Replacements in a minibinder against a Streptomyces ACT domain-containing protein

The target is an ACT domain-containing protein from Streptomyces: MREATSDEQLHRTLTVTLHHNHGTLCRITAVLNSVGVVALTYATTPGGHATAEILVPGANAARAQAKLRRMVDVTDVT

The starting binder is: SLEEALIIKMKKKGEDPMEVLNRILKIVEPVSEEIIATFLDKEGVITIVLIGDLDKLTDEDYEELFKIIN

Structure prediction before any mutation:
Amino acid sequence: MREATSDEQLHRTLTVTLHHNHGTLCRITAVLNSVGVVALTYATTPGGHATAEILVPGANAARAQAKLRRMVDVTDVT
Amino acid sequence: SLEEALIIKMKKKGEDPMEVLNRILKIVEPVSEEIIATFLDKEGVITIVLIGDLDKLTDEDYEELFKIIN
């Protein structure tokens, strides 16, 4: 059994795939303003796409995921 | 057009790093063509590496960036 105090149990990484359009990253940061983002990575990828990994408190993960899934440019959140 | 690299690495003590990142992005994302990397780490350090048409940034944009970073 793994220790219950691992960072993954207190925090959740959301993996986001999306179309990169003008202002997409800026909108992500605005949408997640209230969820207590701990860490974030974002990079554009070929074909006008992008990926992000967003570390949030576990208590806020479901809300953060729901907010991201409502964005028009976001294709998947896991 | 001329595409150039913009590299920002900074931490602003006493401010919410997500709000700082959002303020920087409002200025620089509109002129970017490619975001090589944007990181916010657990220490609150912001790293932005992008390629874009930096000639589109106005003097006022650079002044605002300077205020945010410093």
């Amino acid at each position: 059994m793994r220790e219950a105090t691992s960072d993954e149990q207190l925090h959740r990484t959301l993996t986001v795939t999306l179309h990169h359009n003008h202002g997409t990253l800026c909108r992500i940061t605005a949408v997640l303003n209230s969820v207590g983002v701990v860490a974030l990575t974002y990079a554009t990828t070929p074909g006008g796409h992008a990926t992000a990994e967003i570390l949030v408190p576990g208590a806020n993960a479901a809300r953060a995921q729901a907010k991201l899934r409502r964005m028009v440019d976001v294709t998947d959140v896991t | 057009s001329l595409e150039e690299a913009l590299i920002i690495k900074m931490k602003k003590k006493g401010e919410d790093p997500m709000e700082v990142l959002n303020r920087i992005l409002k200025i620089v994302e509109p002129v970017s063509e490619e975001i090589i990397a944007t990181f916010l780490d657990k220490e609150g350090v912001i790293t932005i590496v992008l390629i874009g048409d930096l000639d589109k940034l106005t003097d006022e944009d650079y002044e605002e960036l300077f205020k945010i970073i410093n």

Every structure and every effect on binding described here comes from a model's prediction and assessment of the interface, not from measurement.

1. Q: What happens when we change the starting binder's isoleucine 35 to methionine and leucine 40 to alanine?

A: The design is a poorer predicted binder, so the starting sequence remains the parent. In a binder loop, Ile35 rests against target His20, Leu25, Tyr42 and Thr44. Met35 keeps Tyr42 and the hydrogen bonds to Thr44 but loses His20 and Leu25, perhaps because a flexible chain fills this spot less well than a branched one. On the second strand, Ala40 loses the backbone hydrogen bond to target Leu40, so either replacement could be responsible.

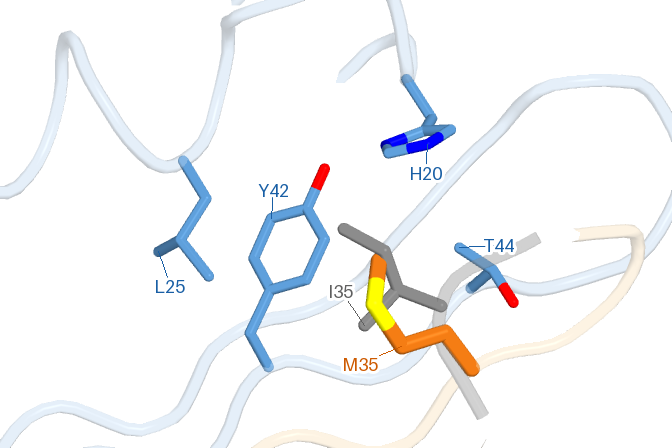
Isoleucine 35 (gray) to methionine (orange), with target His20, Leu25, Tyr42 and Thr44 in blue. Each close-up shows one of several predicted models, with close polar atoms joined by dashes; the description keeps to bonds found in a majority of the models.

2. Q: How does the binder fare with leucine 25 to isoleucine and glutamate 29 to arginine, both in its first helix?

A: It is predicted to bind far more weakly than the parent. There, binder Leu25 lies against target Leu25 and Cys26, while Glu29 hydrogen-bonds to the target backbone from Gly23 to Cys26. A carboxylate suits the exposed backbone amides at the start of a helix, and arginine probably cannot stand in for it. The design cannot be placed reliably, however, so its contacts are unknown.

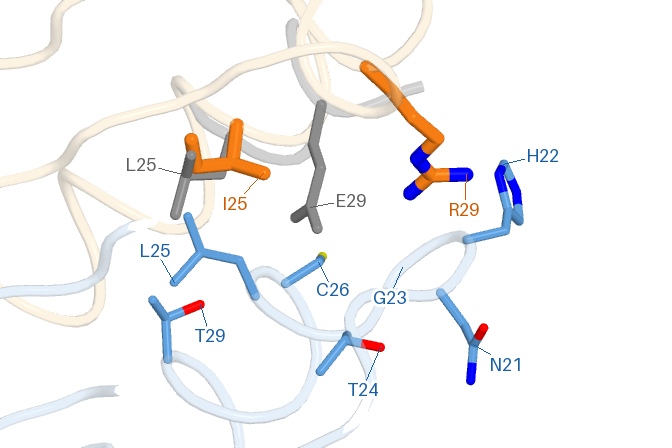
Glutamate 29 to arginine and leucine 25 to isoleucine, with target Asn21 through Cys26 and Thr29.

3. Q: And at the same positions, what of leucine 25 to tyrosine and glutamate 29 to aspartate?

A: This design also greatly underperforms in silico. The binder sits differently, and neither new residue keeps a consistent hold on the target. Aspartate preserves the charge but may be too short to reach the target backbone, while tyrosine may be too bulky for leucine's place.

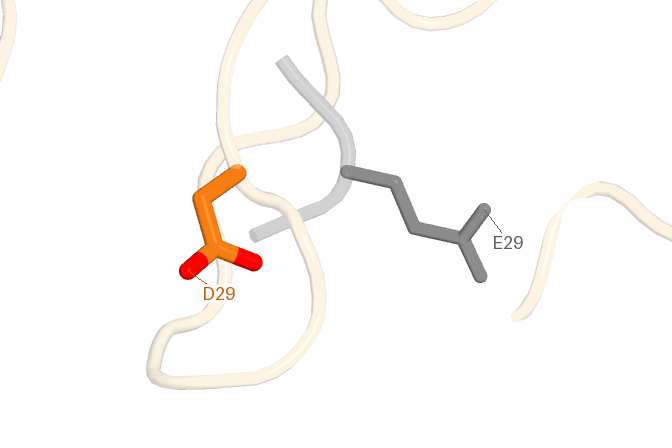
Glutamate 29 to aspartate, with the old binder overlaid on the new pose and no target residue near enough to draw.

4. Q: Suppose we change the binder's leucine 25 to glutamate and, on the second strand, isoleucine 36 to tryptophan?

A: The modelled interaction gets weaker. Glu25 still meets target Leu25 but loses Cys26, and a charge plausibly suits this nonpolar patch poorly. Ile36 only grazes target Ala43, and the much larger Trp36 merely brushes Tyr42, Ala43 and Thr44, adding bulk without firm packing.

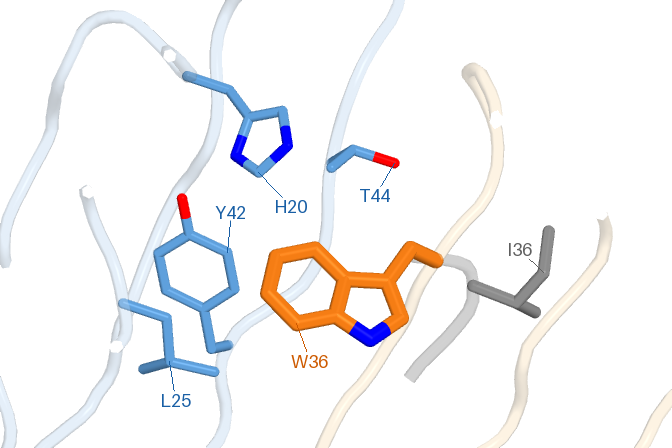
Isoleucine 36 to tryptophan, with target His20, Leu25, Tyr42 and Thr44.

5. Q: What follows from proline 30 to alanine in the binder's first helix, together with leucine 40 to aspartate?

A: The design is a better predicted binder and becomes the parent. Ala30, like the proline, hardly reaches target His22, though removing a proline may relax the helix. Asp40 trades the backbone hydrogen bond with target Leu40 for contact with Ala39. The strand's other contacts shift too: binder Ala37 takes over from Thr38 in pairing with target Tyr42, and binder Ile36 settles against target Ala43. Neither replacement can be credited alone.

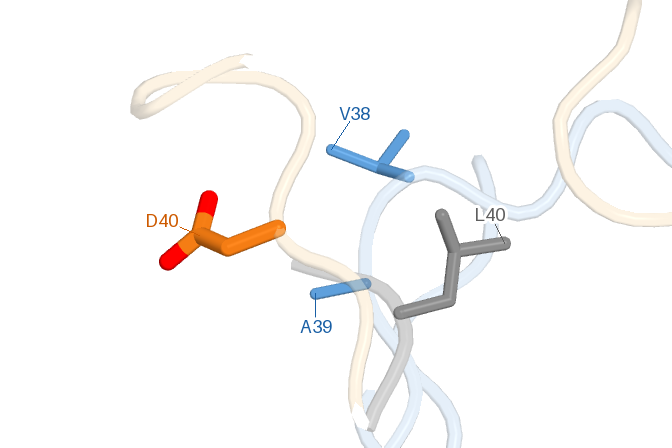
Leucine 40 to aspartate beside target Val38 and Ala39, with the old binder overlaid on the new pose.

6. Q: From this parent, what do alanine 30 to valine and isoleucine 36 to serine do?

A: The design outperforms the parent in silico, and both replacements carry forward. The local contacts do not explain why: Val30 still only skims target His22, and Ser36 lies against target Ala43 as isoleucine does. Elsewhere, binder Asp16 and Glu29 gain hydrogen bonds to the backbone of target Ser34 and Cys26 respectively, and binder Met18 picks up contact with target Leu32.

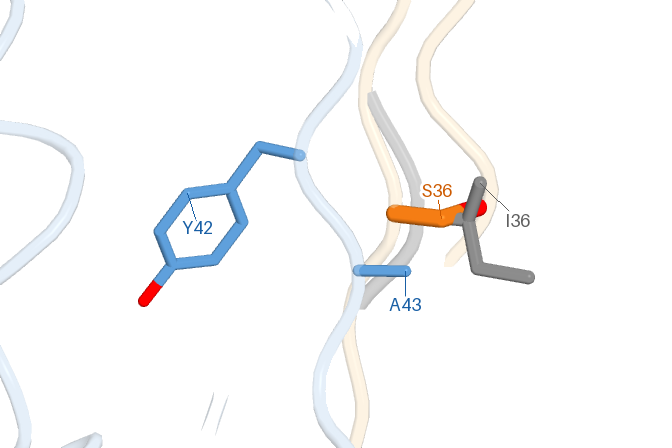
Isoleucine 36 to serine, with target Tyr42 and Ala43.

7. Q: What if the binder's second strand takes alanine 37 to arginine and phenylalanine 39 to leucine?

A: Predicted binding is much weaker, and the parent stays. Its Ala37 and Phe39 pair backbone to backbone with target Tyr42 and Leu40, and Phe39 also leans on target Val38. The design has no dependable placement to compare. A long charged side chain, the loss of the aromatic ring, or both may disturb the strand pairing.

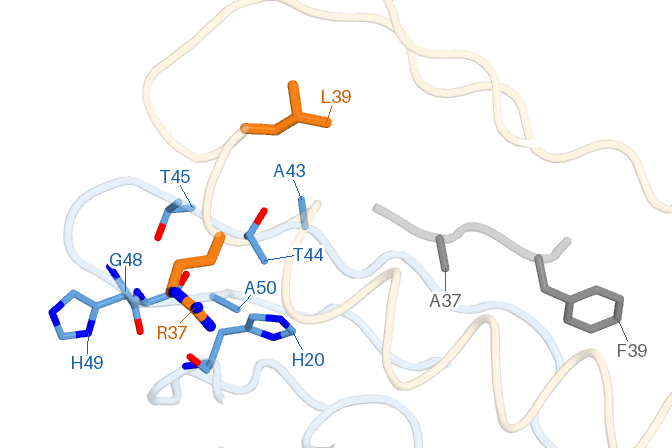
Phenylalanine 39 to leucine and alanine 37 to arginine, overlaid on the parent's pose, with target residues including His20, Ala43 and Thr44.

8. Q: How about glutamate 34 to asparagine in the binder's loop, with aspartate 40 to leucine, its starting identity?

A: This design is predicted to bind more tightly and is the new parent. Glu34 has only glancing contact with target Thr44, whereas the neutral amide-bearing Asn34 hydrogen-bonds to target His20. The backbone of binder Glu33 now bonds to His20 as well, and binder Phe39 gains target Val37, although binder Glu29 loses its hold on target Gly23. Position 40 just brushes target Val38 and Ala39 either way, which points to the loop as the source of the gain without proving it.

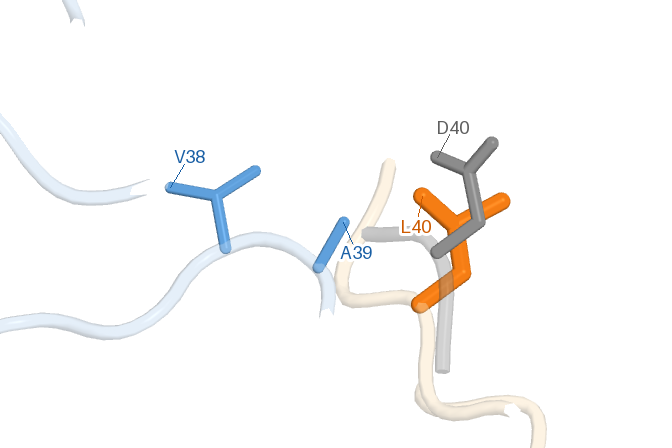
Aspartate 40 to leucine, with target Val38 and Ala39.

9. Q: What do we get from leucine 21 to tyrosine in the binder's first helix and aspartate 41 to leucine on its second strand?

A: We get a far poorer predicted binder. Tyr21 sits against target Thr29 as leucine does. Leu41 keeps the backbone hydrogen bond to target Val38 but loses the packing that Asp41 makes there. That loss, or crowding by the tyrosine ring, may contribute, though the contacts change little for so large a drop.

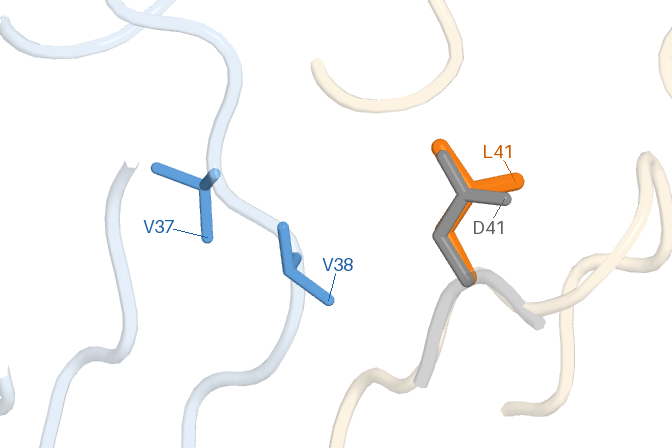
Aspartate 41 to leucine, with target Val37 and Val38.

10. Q: Now take the binder's leucine 25 to alanine and aspartate 41 to lysine. Which way does it go?

A: By the score, it is far inferior to the parent. Ala25 still meets target Leu25 and Cys26, but a methyl group offers much less nonpolar surface to bury. Lys41 reverses the charge and, like Leu41, keeps the backbone bond to target Val38 while losing the packing. New contacts from binder Glu29 to target Gly23 and binder Thr38 to target Thr41 evidently do not compensate.

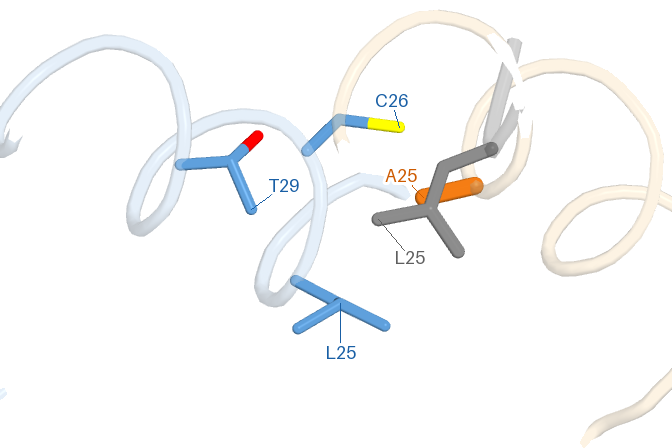
Leucine 25 to alanine, with target Leu25, Cys26 and Thr29.

11. Q: What is the effect of asparagine 22 to arginine in the binder's first helix and threonine 38 to arginine on its second strand?

A: The modelled interaction is essentially unchanged, and the parent is kept. Asn22 hydrogen-bonds to target Thr29 and the backbone of Cys26, while Arg22 instead lies along Cys26 and Ala30. Arg38 presses against target Thr41, which Thr38 only grazes. Added packing from the long side chains may offset the lost hydrogen bonds.

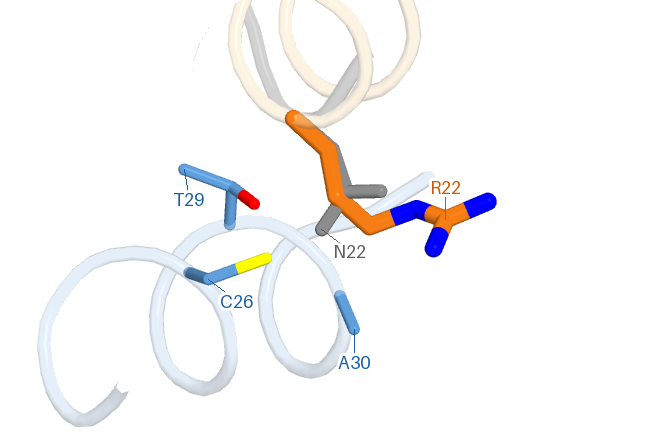
Asparagine 22 to arginine, with target Cys26, Thr29 and Ala30.

12. Q: Where does methionine 18 to leucine in the first helix, paired with aspartate 41 to lysine, leave the binder?

A: It underperforms the parent in silico. Leu18 covers the same target residues as Met18, namely Thr29, Leu32 and Val37, while Lys41 again loses the packing on target Val38. The drop is smaller than in design 10, which shares Lys41, suggesting that leucine at 18 is better tolerated than alanine at 25.

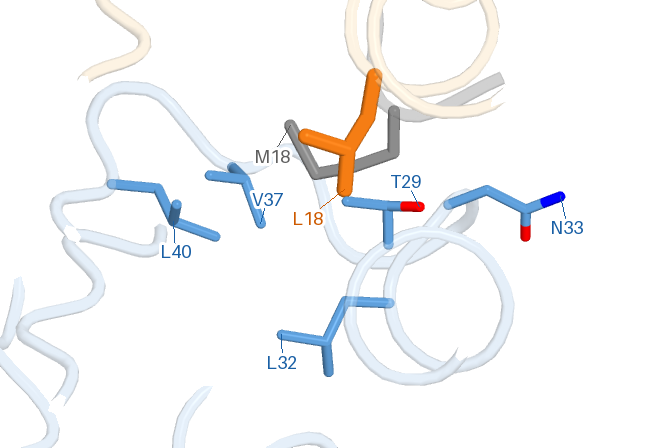
Methionine 18 to leucine, with target Thr29, Leu32, Asn33, Val37 and Leu40.

13. Q: What should we expect from the binder's glutamate 33 to serine and alanine 37 to tyrosine?

A: The modelled interaction gets much weaker. In the loop, Ser33 loses the hydrogen bond from its backbone to target His20 and only skims Thr44. Tyr37 keeps the strand pairing with target Tyr42 and adds contact with target Leu25. Since the lost bond belongs to the backbone, the loop has probably shifted, whether because of the serine or to make room for the ring.

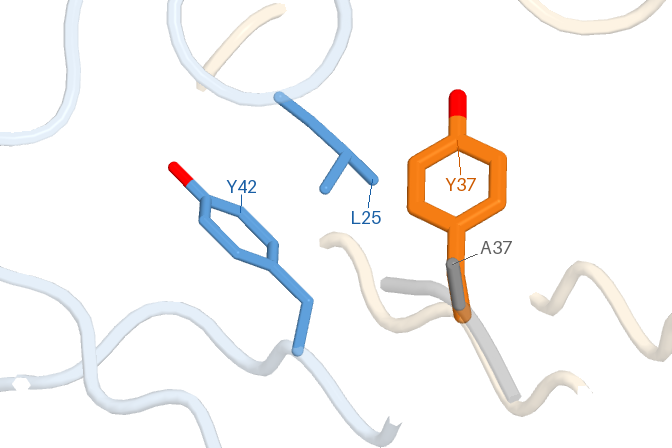
Alanine 37 to tyrosine, with target Leu25 and Tyr42.

14. Q: How do lysine 26 to glutamate, in the binder's first helix, and phenylalanine 39 to tyrosine turn out?

A: The design is inferior by the score, for reasons the contacts do not reveal. Position 26 scarcely reaches target Cys26 with either charge. Tyr39 keeps phenylalanine's packing across target Val37 to Leu40 and its backbone bond to Leu40. A hydroxyl on this nonpolar surface could carry a cost, as could the charge reversal.

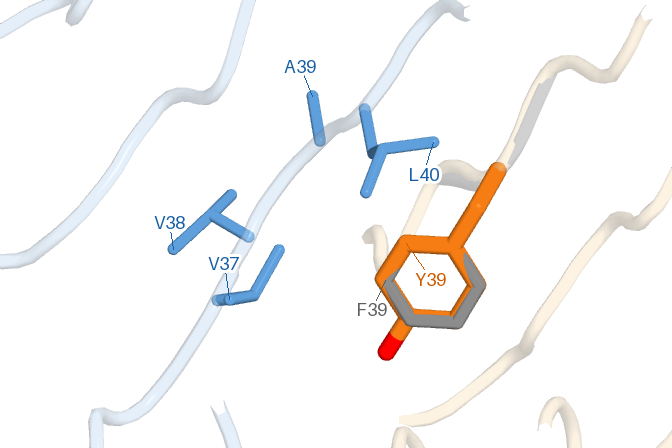
Phenylalanine 39 to tyrosine, with target Val37, Val38, Ala39 and Leu40.

15. Q: What comes of changing the binder's lysine 26 to valine and glutamate 29 to valine?

A: The result is a much poorer predicted binder, with no trustworthy placement on the target. In the current parent, Lys26 only brushes target Cys26, and Glu29 is only lightly in touch with His22, Gly23, Leu25 and Cys26, so lost contacts explain little. Valines, which branch close to the backbone, may unsettle the helix, or the glutamate's charge may still matter.

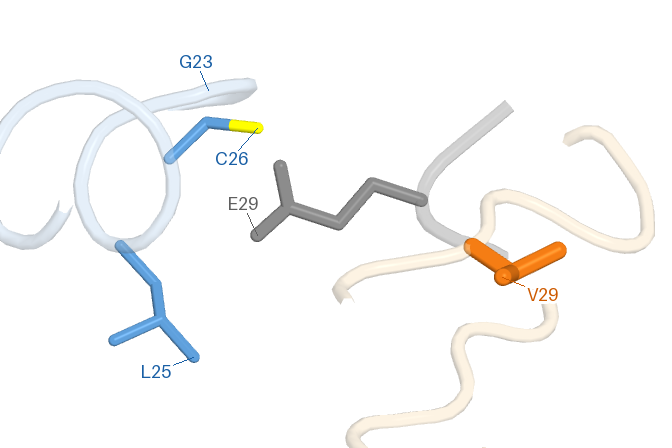
Glutamate 29 to valine, overlaid on the parent's pose, with target Gly23, Leu25 and Cys26.

16. Q: What happens with the binder's methionine 18 to aspartate and threonine 38 to glutamine?

A: The design is predicted to bind far more weakly, and its position on the target is uncertain. In the parent, Met18 nestles against target Thr29, Leu32 and Val37, while Thr38 just grazes target Leu40 and Thr41. A short, charged aspartate facing that largely nonpolar patch is the likelier cause, although its effect is not isolated.

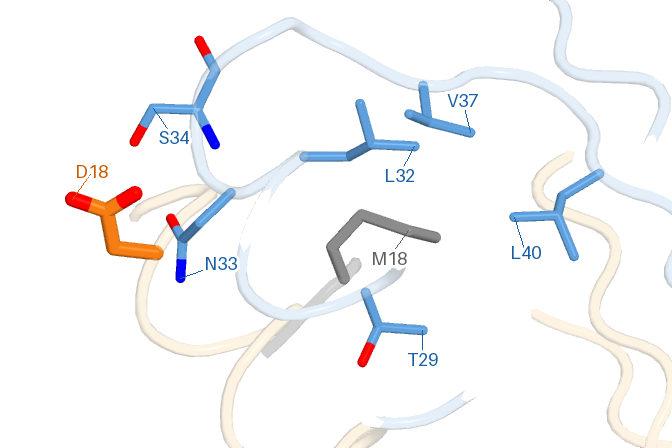
Methionine 18 to aspartate, overlaid on the parent's pose, with target residues including Thr29, Leu32 and Val37.

The best overall is design 8, a far better predicted binder than the start, with a confidently modelled interface. Its net replacements are proline 30 to valine, glutamate 34 to asparagine and isoleucine 36 to serine.

Its sequence is: SLEEALIIKMKKKGEDPMEVLNRILKIVEVVSENISATFLDKEGVITIVLIGDLDKLTDEDYEELFKIIN

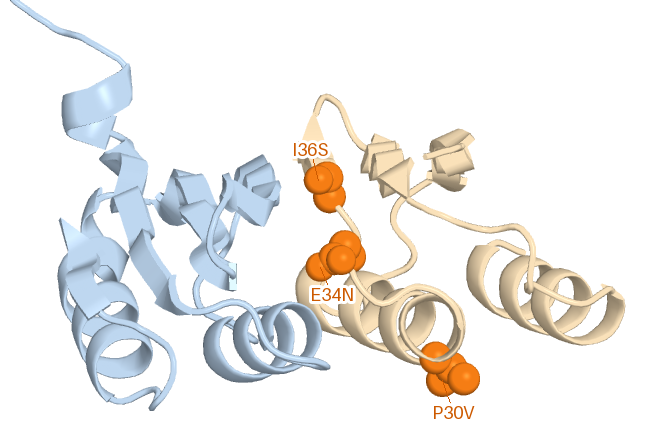
The whole final complex, with the target pale blue, the binder pale orange and the side chains that differ from the start as orange spheres.

What does this target want from a binder? Replacements come in pairs here, so the preferences at single positions are inferences. The predictions favor a helix with medium-sized nonpolar side chains: binder Met18 against target Thr29, Leu32 and Val37, binder Leu21 against Thr29, and binder Leu25 against target Leu25 and Cys26. Binder Asn22 adds hydrogen bonds, though arginine is tolerated there alongside Arg38.

They also favor a strand that pairs its backbone with the target's, using a small Ala37 opposite target Tyr42, a nonpolar aromatic Phe39 opposite target Leu40, and Asp41 opposite target Val38. Polar loop contacts complete the interface, from binder Asp16 to target Ser34, and from binder Asn34 and the Glu33 backbone to target His20.

On the binder, the predictions argue against a charge at 18 or 25, a change in the size or shape of Leu25, bulk at 37 and the loss of Phe39. Every design that replaces Glu29 or Asp41 also underperforms in silico, so both are best kept, even though Glu29 ends with only light contact.